Fitting a nanobody to a DUF6922 domain

An arginine sits amid the greasy side chains of a helix in the DUF6922 domain-containing protein from delta proteobacterium NaphS2, a positive charge flanked by methionine, phenylalanine and leucine. That surface was the target for a 118-residue nanobody, altered one mutation at a time. All the structures and outcomes here were predicted by a model, and none was measured in an experiment.

The target: MSKRVDVKSIFEPALFWDAQDIDPKRHSQYIIARVLDYGDEKDLRRLREMYSDSHLLEVVQNRRGLLPMTRRFWTLYFGVSSKESR

The starting nanobody: EVQLQESGGGLVQAGGSLRLSCAASGSTSRFLGMGWYRQAPGKQREVVAVILHSGLTAYVDSVKGRFTISRDNAKNTVYLQMNSLKPEDTAVYYCNVLLKGPGYTEEWGKGTLVTVSS

Computed backbone of the complex, before any changes:
């Protein structure tokens, strides 16, 4: 009973060079982080169809291992206050 | 060994325009993203605008519609076109780059002062 969405058919397959059998539900933080680090506008649009902005923002704010510019960029993009810089 | 050189700062009257440039010099490097930051007296440094390797841009709300970040890959240079300047924009503006290497390297410029008089 495969209900799995093929993540590499949704996003640029090169984004997931190091993984197989990616599950959108179980691996959501991995998918989100990879698209935010490396994806283009088309990948972002698809990502936002799959996950809420609050989920994306949680990853932006909390996930270790993001590229340094990713956290800064997406914090600006989602319009989060600079309050976290206290 | 990448070095960043900001230029284009100065004194301008409110409503005026300035174009900041940040040229990267040194060995071969690959940009992952570039940005402009500013620090006003008595305040923390804040991000102003970022451009990613993909070409995506983002801006702090206070400058949207007035500032434009752009990049010239042939010159390894990022620009910040600042229009409709306000006294609140007065700050030292710093350029920043993220470079791909064995790990990731982040480099900062020395800053260029922008003063907007009323």
């Amino acid at each position: 009973m495969s209900k799995r969405v093929d993540v590499k058919s949704i996003f640029e397959p090169a984004l997931f060079w190091d993984a197989q059998d990616i599950d959108p539900k179980r691996h959501s933080q991995y998918i989100i982080a990879r698209v935010l680090d490396y994806g283009d506008e088309k990948d972002l649009r698809r990502l936002r169809e799959m996950y809420s902005d609050s989920h994306l923002l949680e990853v932006v704010q909390n996930r270790r291992g993001l590229l340094p510019m990713t956290r800064r960029f997406w914090t600006l993009y989602f319009g989060v206050s600079s309050k976290e810089s206290r | 060994e990448v070095q960043l050189q900001e230029s284009g700062g100065g004194l301008v009257q409110a409503g005026g325009s300035l174009r900041l440039s940040c040229a990267a010099s040194g060995s071969t490097s690959r940009f992952l993203g570039m940005g402009w930051y500013r620090q006003a007296p008595g305040k923390q440094r804040e991000v102003v605008a970022v451009i990613l390797h993909s070409g995506l841009t983002a801006y702090v709300d206070s400058v949207k519609g007035r500032f434009t970040i752009s990049r010239d890959n042939a010159k390894n240079t990022v620009y910040l076109q600042m229009n409709s300047l306000k006294p609140e924009d007065t700050a030292v503006y710093y350029c920043n780059v993220l470079l791909k290497g064995p790990g990731y390297t982040e480099e900062w410029g020395k800053g260029t002062l922008v003063t907007v008089s009323s």

Numbering runs sequentially along each chain, with no antibody scheme. At the start, the nanobody's CDR2 covered the target's M69 and F73, its CDR3 lay against L67, P68 and M69, and its Y37, N96 and E106 made polar contacts with the target's R72. Each design was compared with the parent, meaning the best design up to that point.

G35P, in CDR1, made no appreciable difference in silico. Glycine had only grazed the target's M69, while proline rested against it. The nanobody's V47 also reached the target's R72, but its E106 lost the salt bridge to that arginine. The gains and the loss may have cancelled, and glycine stayed.

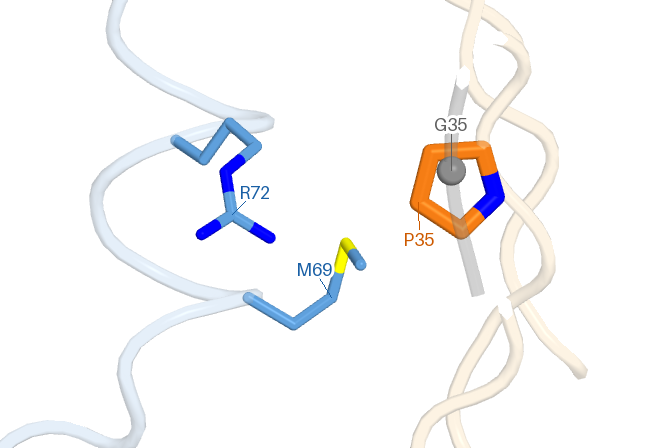
G35P beside the target's M69 and R72, with the old side chain in gray, the new one in orange and target residues in blue. Throughout, dashed lines are the polar contacts of just the one model drawn; the description keeps to bonds found in a majority of the models.

G35V also came out level with the parent. Valine made the same nonpolar contact with the target's M69, this time with no changes elsewhere. Extra packing from this position apparently counted for little, and the mutation was dropped.

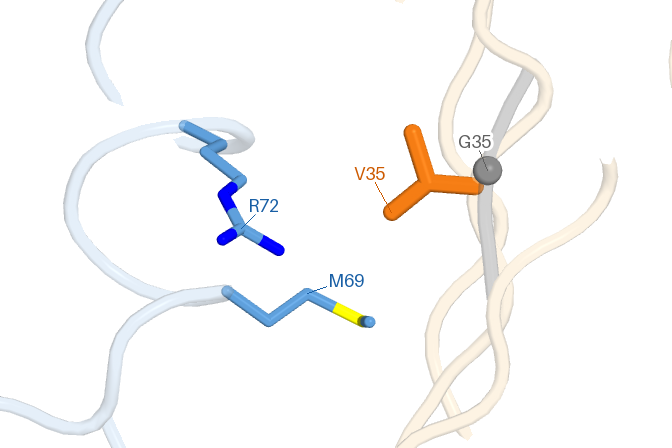
G35V with the target's M69 and R72.

V50L, in CDR2, was predicted to stabilize the complex. Valine had touched the target's M69 and F73. Leucine, one carbon longer, kept both and extended to R72 and L76. It probably filled spare room along the helix, where even arginine offers a hydrocarbon stem to lean on. This design became the parent.

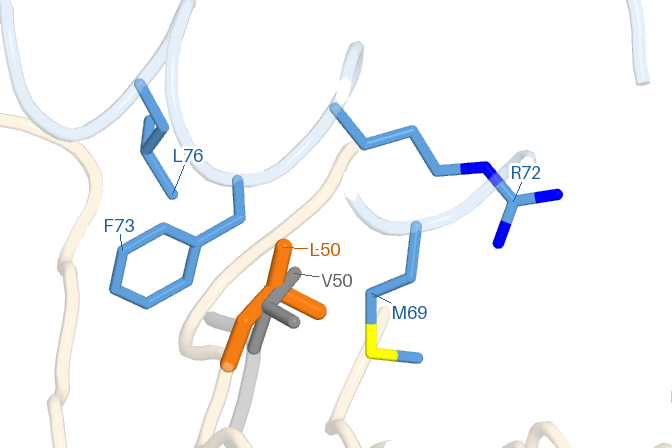
V50L with the target's M69, R72, F73 and L76.

Further along CDR2, L56I left the prediction essentially unchanged. Leucine lay against the target's E41, F73 and W74, and isoleucine added L44 and Y77. Either shape seemed to cover this largely aromatic patch adequately, so leucine was retained.

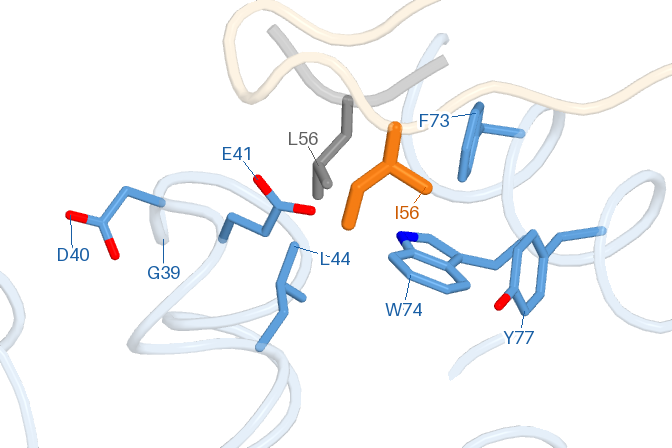
L56I among the target's E41, L44, F73, W74 and Y77.

L98A, in CDR3, outperformed the parent in silico. Leucine had contacted the target's P68 and M69, and alanine kept only M69. The nanobody's Y104, however, now packed against M69 and hydrogen-bonded to its backbone, while its L56 slipped off the target's E41. The smaller side chain likely made room for the tyrosine to settle in. L98A was carried forward with V50L.

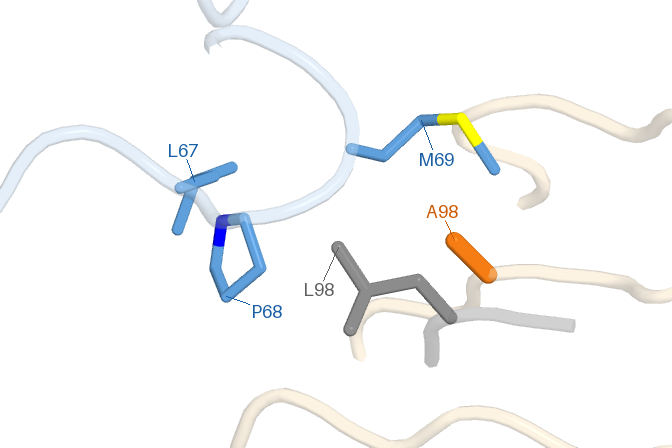
L98A near the target's L67, P68 and M69.

With G33D in CDR1, the model predicted a more stable complex. Aspartate packed against the target's M69, which glycine had scarcely reached. The nanobody's F31 took over from its L32 against the target's Y38, and its K100 gained a hydrogen bond to the backbone of the target's D37 and a contact with L67. A charged group is an unlikely partner for methionine, so the benefit may have come from repositioning the binder's loops. The parent now carried V50L/L98A/G33D.

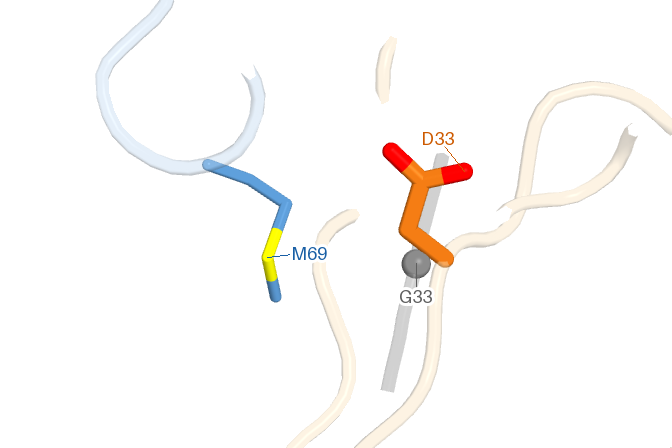
G33D next to the target's M69.

Y104N, in CDR3, underperformed in silico. Tyrosine had spanned the target's L67, P68 and M69 and bonded to the M69 backbone, whereas asparagine made no lasting contact. The nanobody's F31 and K100 lost their holds too, although its L32 and S54 picked up the target's Y38 and E41, respectively. A short amide presumably could not replace a broad ring on this nonpolar stretch, and tyrosine stayed.

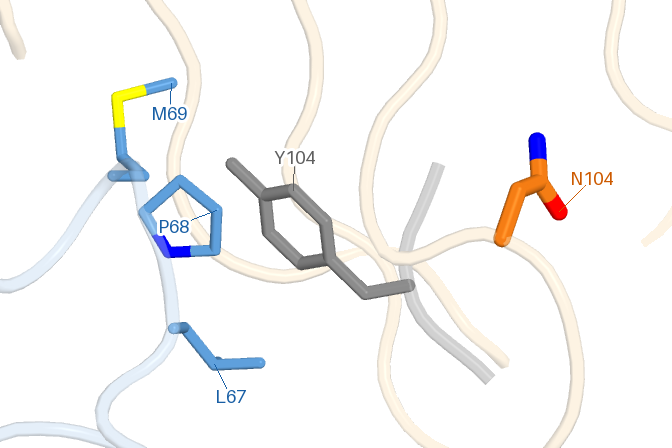
Y104N with the target's L67, P68 and M69.

E106W, also in CDR3, was predicted to destabilize the complex severely and was discarded. Glutamate's salt bridge with the target's R72 gave way to tryptophan packing on P68 and M69, and the nanobody's Y104 stopped packing against M69. G35P had lost the same bridge in an earlier parent at no net cost, so the missing charge pair may be only part of the story. The bulky indole probably also crowded the tyrosine.

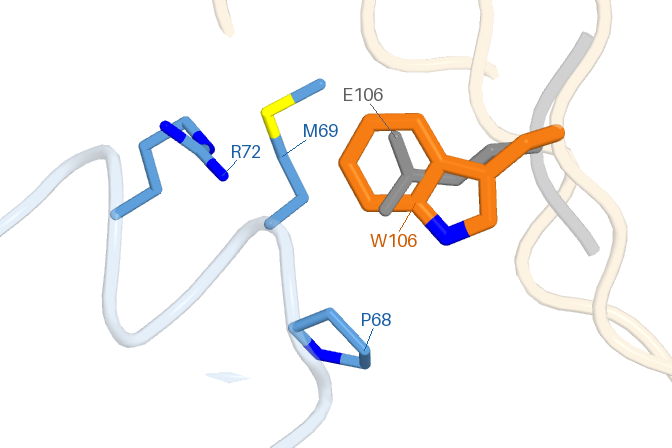
E106W with the target's P68, M69 and R72.

Back in CDR1, D33T underperformed the parent in the model. Threonine still touched the target's M69, but the nanobody's F31 left the target's Y38. In CDR2, H53 lost a hydrogen bond to the backbone of the target's G39, and S54 shifted from the target's D40 to E41. Aspartate was kept, its value apparently lying in the contacts around it.

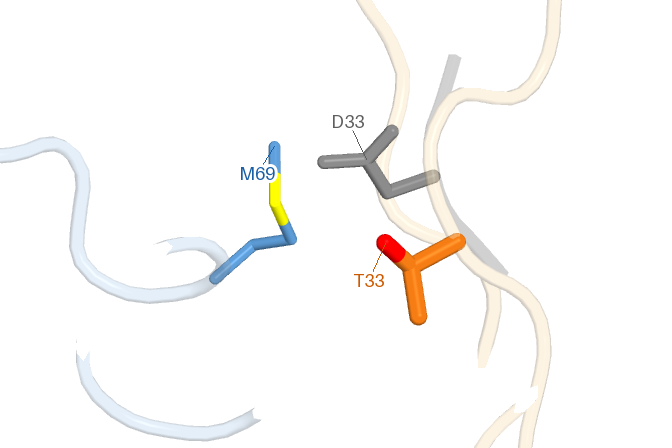
D33T beside the target's M69.

The CDR3 mutation K100A lowered the predicted stability of the complex. Lysine had used its long stem and polar tip to lie against the target's L67 and hydrogen-bond to the backbone of D37. Alanine, presumably too short for either job, did neither, and the nanobody's F31 came away from the target's Y38. Lysine remained.

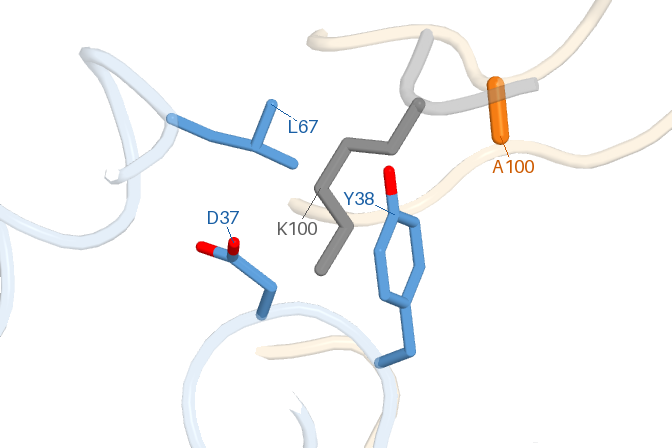
K100A with the target's D37, Y38 and L67.

Y104K fell short of the parent in silico. Like asparagine at this CDR3 position, lysine found no steady partner, giving up the target's L67, P68 and M69. The same shifts followed in the nanobody, with F31 and K100 disengaging while L32 and S54 made new contacts. Since short and long polar side chains fared alike, the tyrosine ring probably mattered both for its own packing and for supporting its neighbors. It was retained.

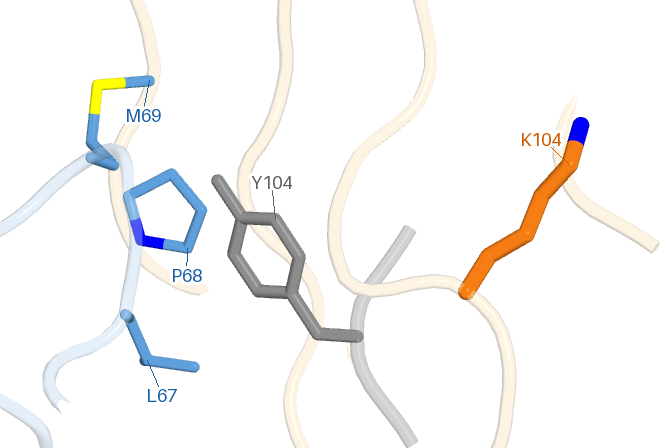
Y104K with the target's L67, P68 and M69.

L52W, in CDR2, neither raised nor lowered predicted stability to any real extent. Tryptophan kept leucine's contacts with the target's F73 and W74, spread onto L36, G39 and D40, and hydrogen-bonded to the L36 backbone. The nanobody's L56 regained the target's E41, and the backbone of its K100 bonded to the target's Y38, while its Y37 stopped packing on R72. The contacts do not explain why this wider footprint brought no gain, and the parent stood.

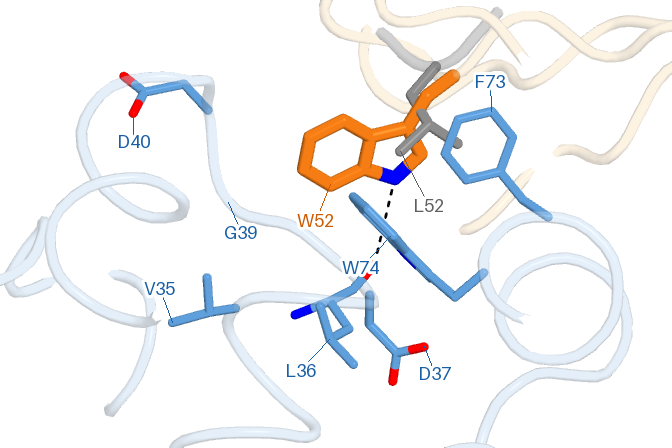
L52W with the target's L36, G39, D40, F73 and W74.

L52I likewise matched the parent in silico. Isoleucine held the target's F73 but let go of W74. Leucine, isoleucine and tryptophan all shared the F73 contact, which suggests that a hydrophobic side chain reaching that ring was enough. Leucine stayed.

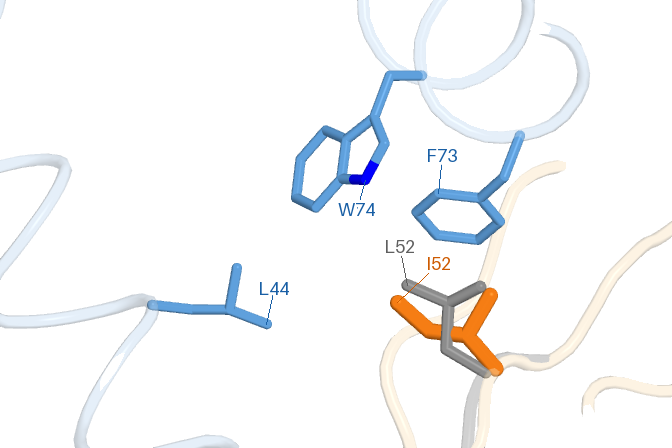
L52I with the target's L44, F73 and W74.

D33Y underperformed by a wide margin in silico. Tyrosine touched the target's M69 as aspartate had, but contacts fell away across the nanobody: F31 left the target's Y38, Y37 stopped packing on R72, and L52 left W74. A large ring at this CDR1 position may have wedged the surfaces apart, and the mutation was set aside.

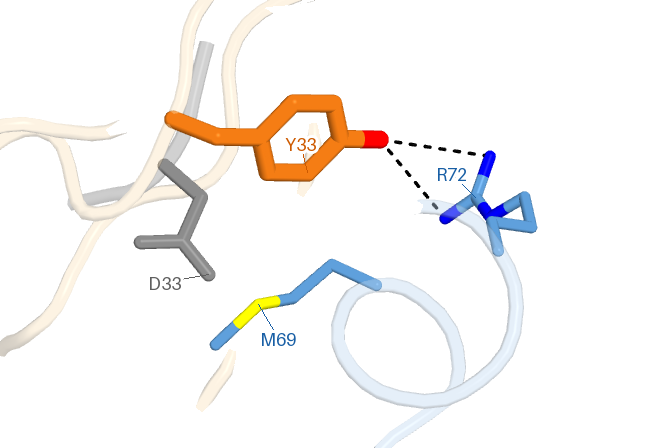
D33Y with the target's M69 and R72.

K100E was predicted to destabilize the complex. Glutamate in this CDR3 position lost lysine's contacts with the target's D37 backbone and L67. The nanobody's F31 again left the target's Y38, and its Y104 no longer packed on M69. A carboxylate cannot donate a hydrogen bond and may be repelled near D37, but neutral alanine had also underperformed. The simpler inference was that both lacked lysine's reach and donor group, and lysine was kept.

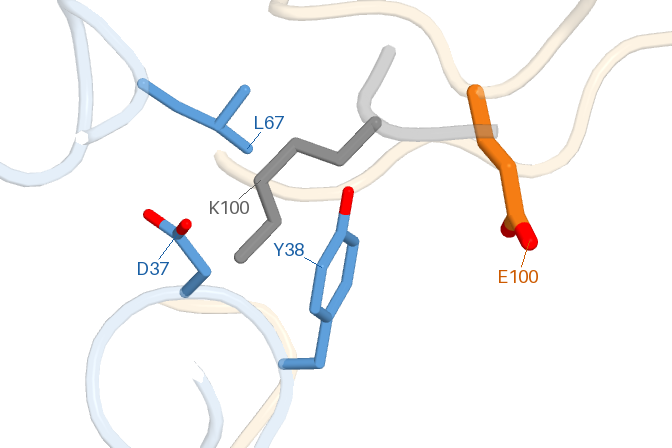
K100E with the target's D37, Y38 and L67.

For D33Q, the prediction was a less stable complex. Glutamine packed on the target's M69 and added a hydrogen bond to its backbone, and the neighboring CDR1 residue L32 reached M69 too. However, the nanobody's L50 lost M69, its F31 lost the target's Y38, and its S54 moved from the target's D40 to E41. Threonine, tyrosine and glutamine had all touched M69 and all dislodged F31, hinting that aspartate's compact, charged side chain helped arrange the loop. It stayed in place.

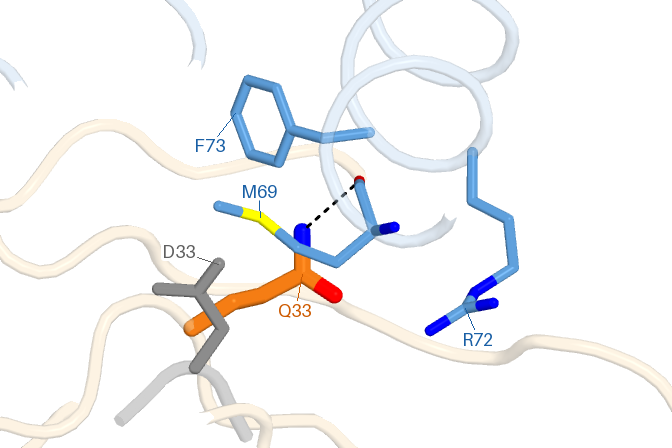
D33Q with the target's M69, R72 and F73.

T57I, in CDR2, had no clear effect in silico. Threonine and isoleucine both merely brushed the target's F73 and Y77, so the added hydrophobicity likely had little to act on. The mutation was not adopted.

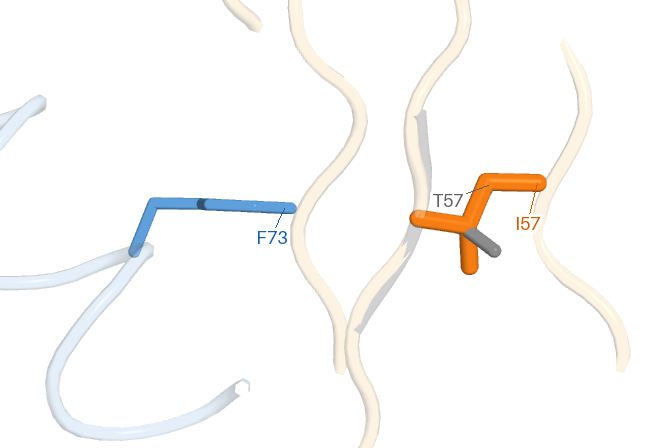
T57I near the target's F73.

The best design overall was V50L/L98A/G33D. It far outperformed the starting nanobody in silico, and the model was confident in its interface.

Its sequence: EVQLQESGGGLVQAGGSLRLSCAASGSTSRFLDMGWYRQAPGKQREVVALILHSGLTAYVDSVKGRFTISRDNAKNTVYLQMNSLKPEDTAVYYCNVALKGPGYTEEWGKGTLVTVSS

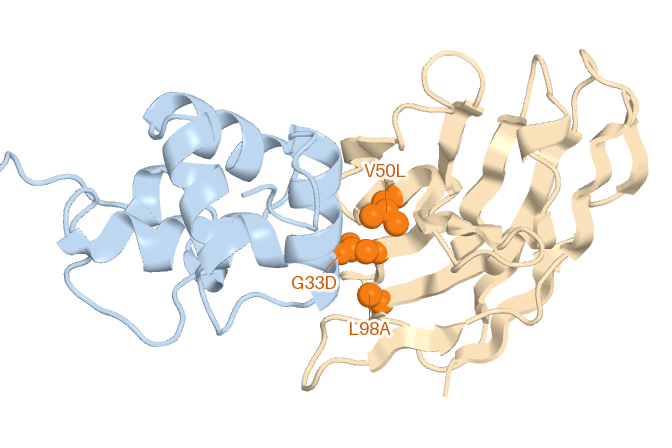
The final complex, with the target in pale blue, the nanobody in pale orange and the side chains that differ from the start as orange spheres.

Against this target, the predictions favored a fitted hydrophobic cover over M69, F73, W74, L76 and Y77, supplied by the nanobody's V47, L50, L52, L56 and A58. Leucine was preferred to valine at binder position 50, while 52 and 56 tolerated the other hydrophobic residues tried. The target's L67 to M69 stretch called for tyrosine at binder position 104, apparently with a small residue at 98 to leave it room.

Around that core, the predictions favored glutamate at binder position 106, joining the nanobody's Y37 at the target's R72, and lysine at 100 to reach the target's D37 backbone. Aspartate was preferred at binder position 33, where it went along with F31 resting on the target's Y38. The changes to avoid, as modelled, were large aromatics at 33 or 106, neutral polar stand-ins for that aspartate, and replacements at 100 or 104 that gave up their contacts. Added contacts at binder positions 35, 52 and 56 brought no predicted gain, so a mutation was best judged by what it did to the whole interface.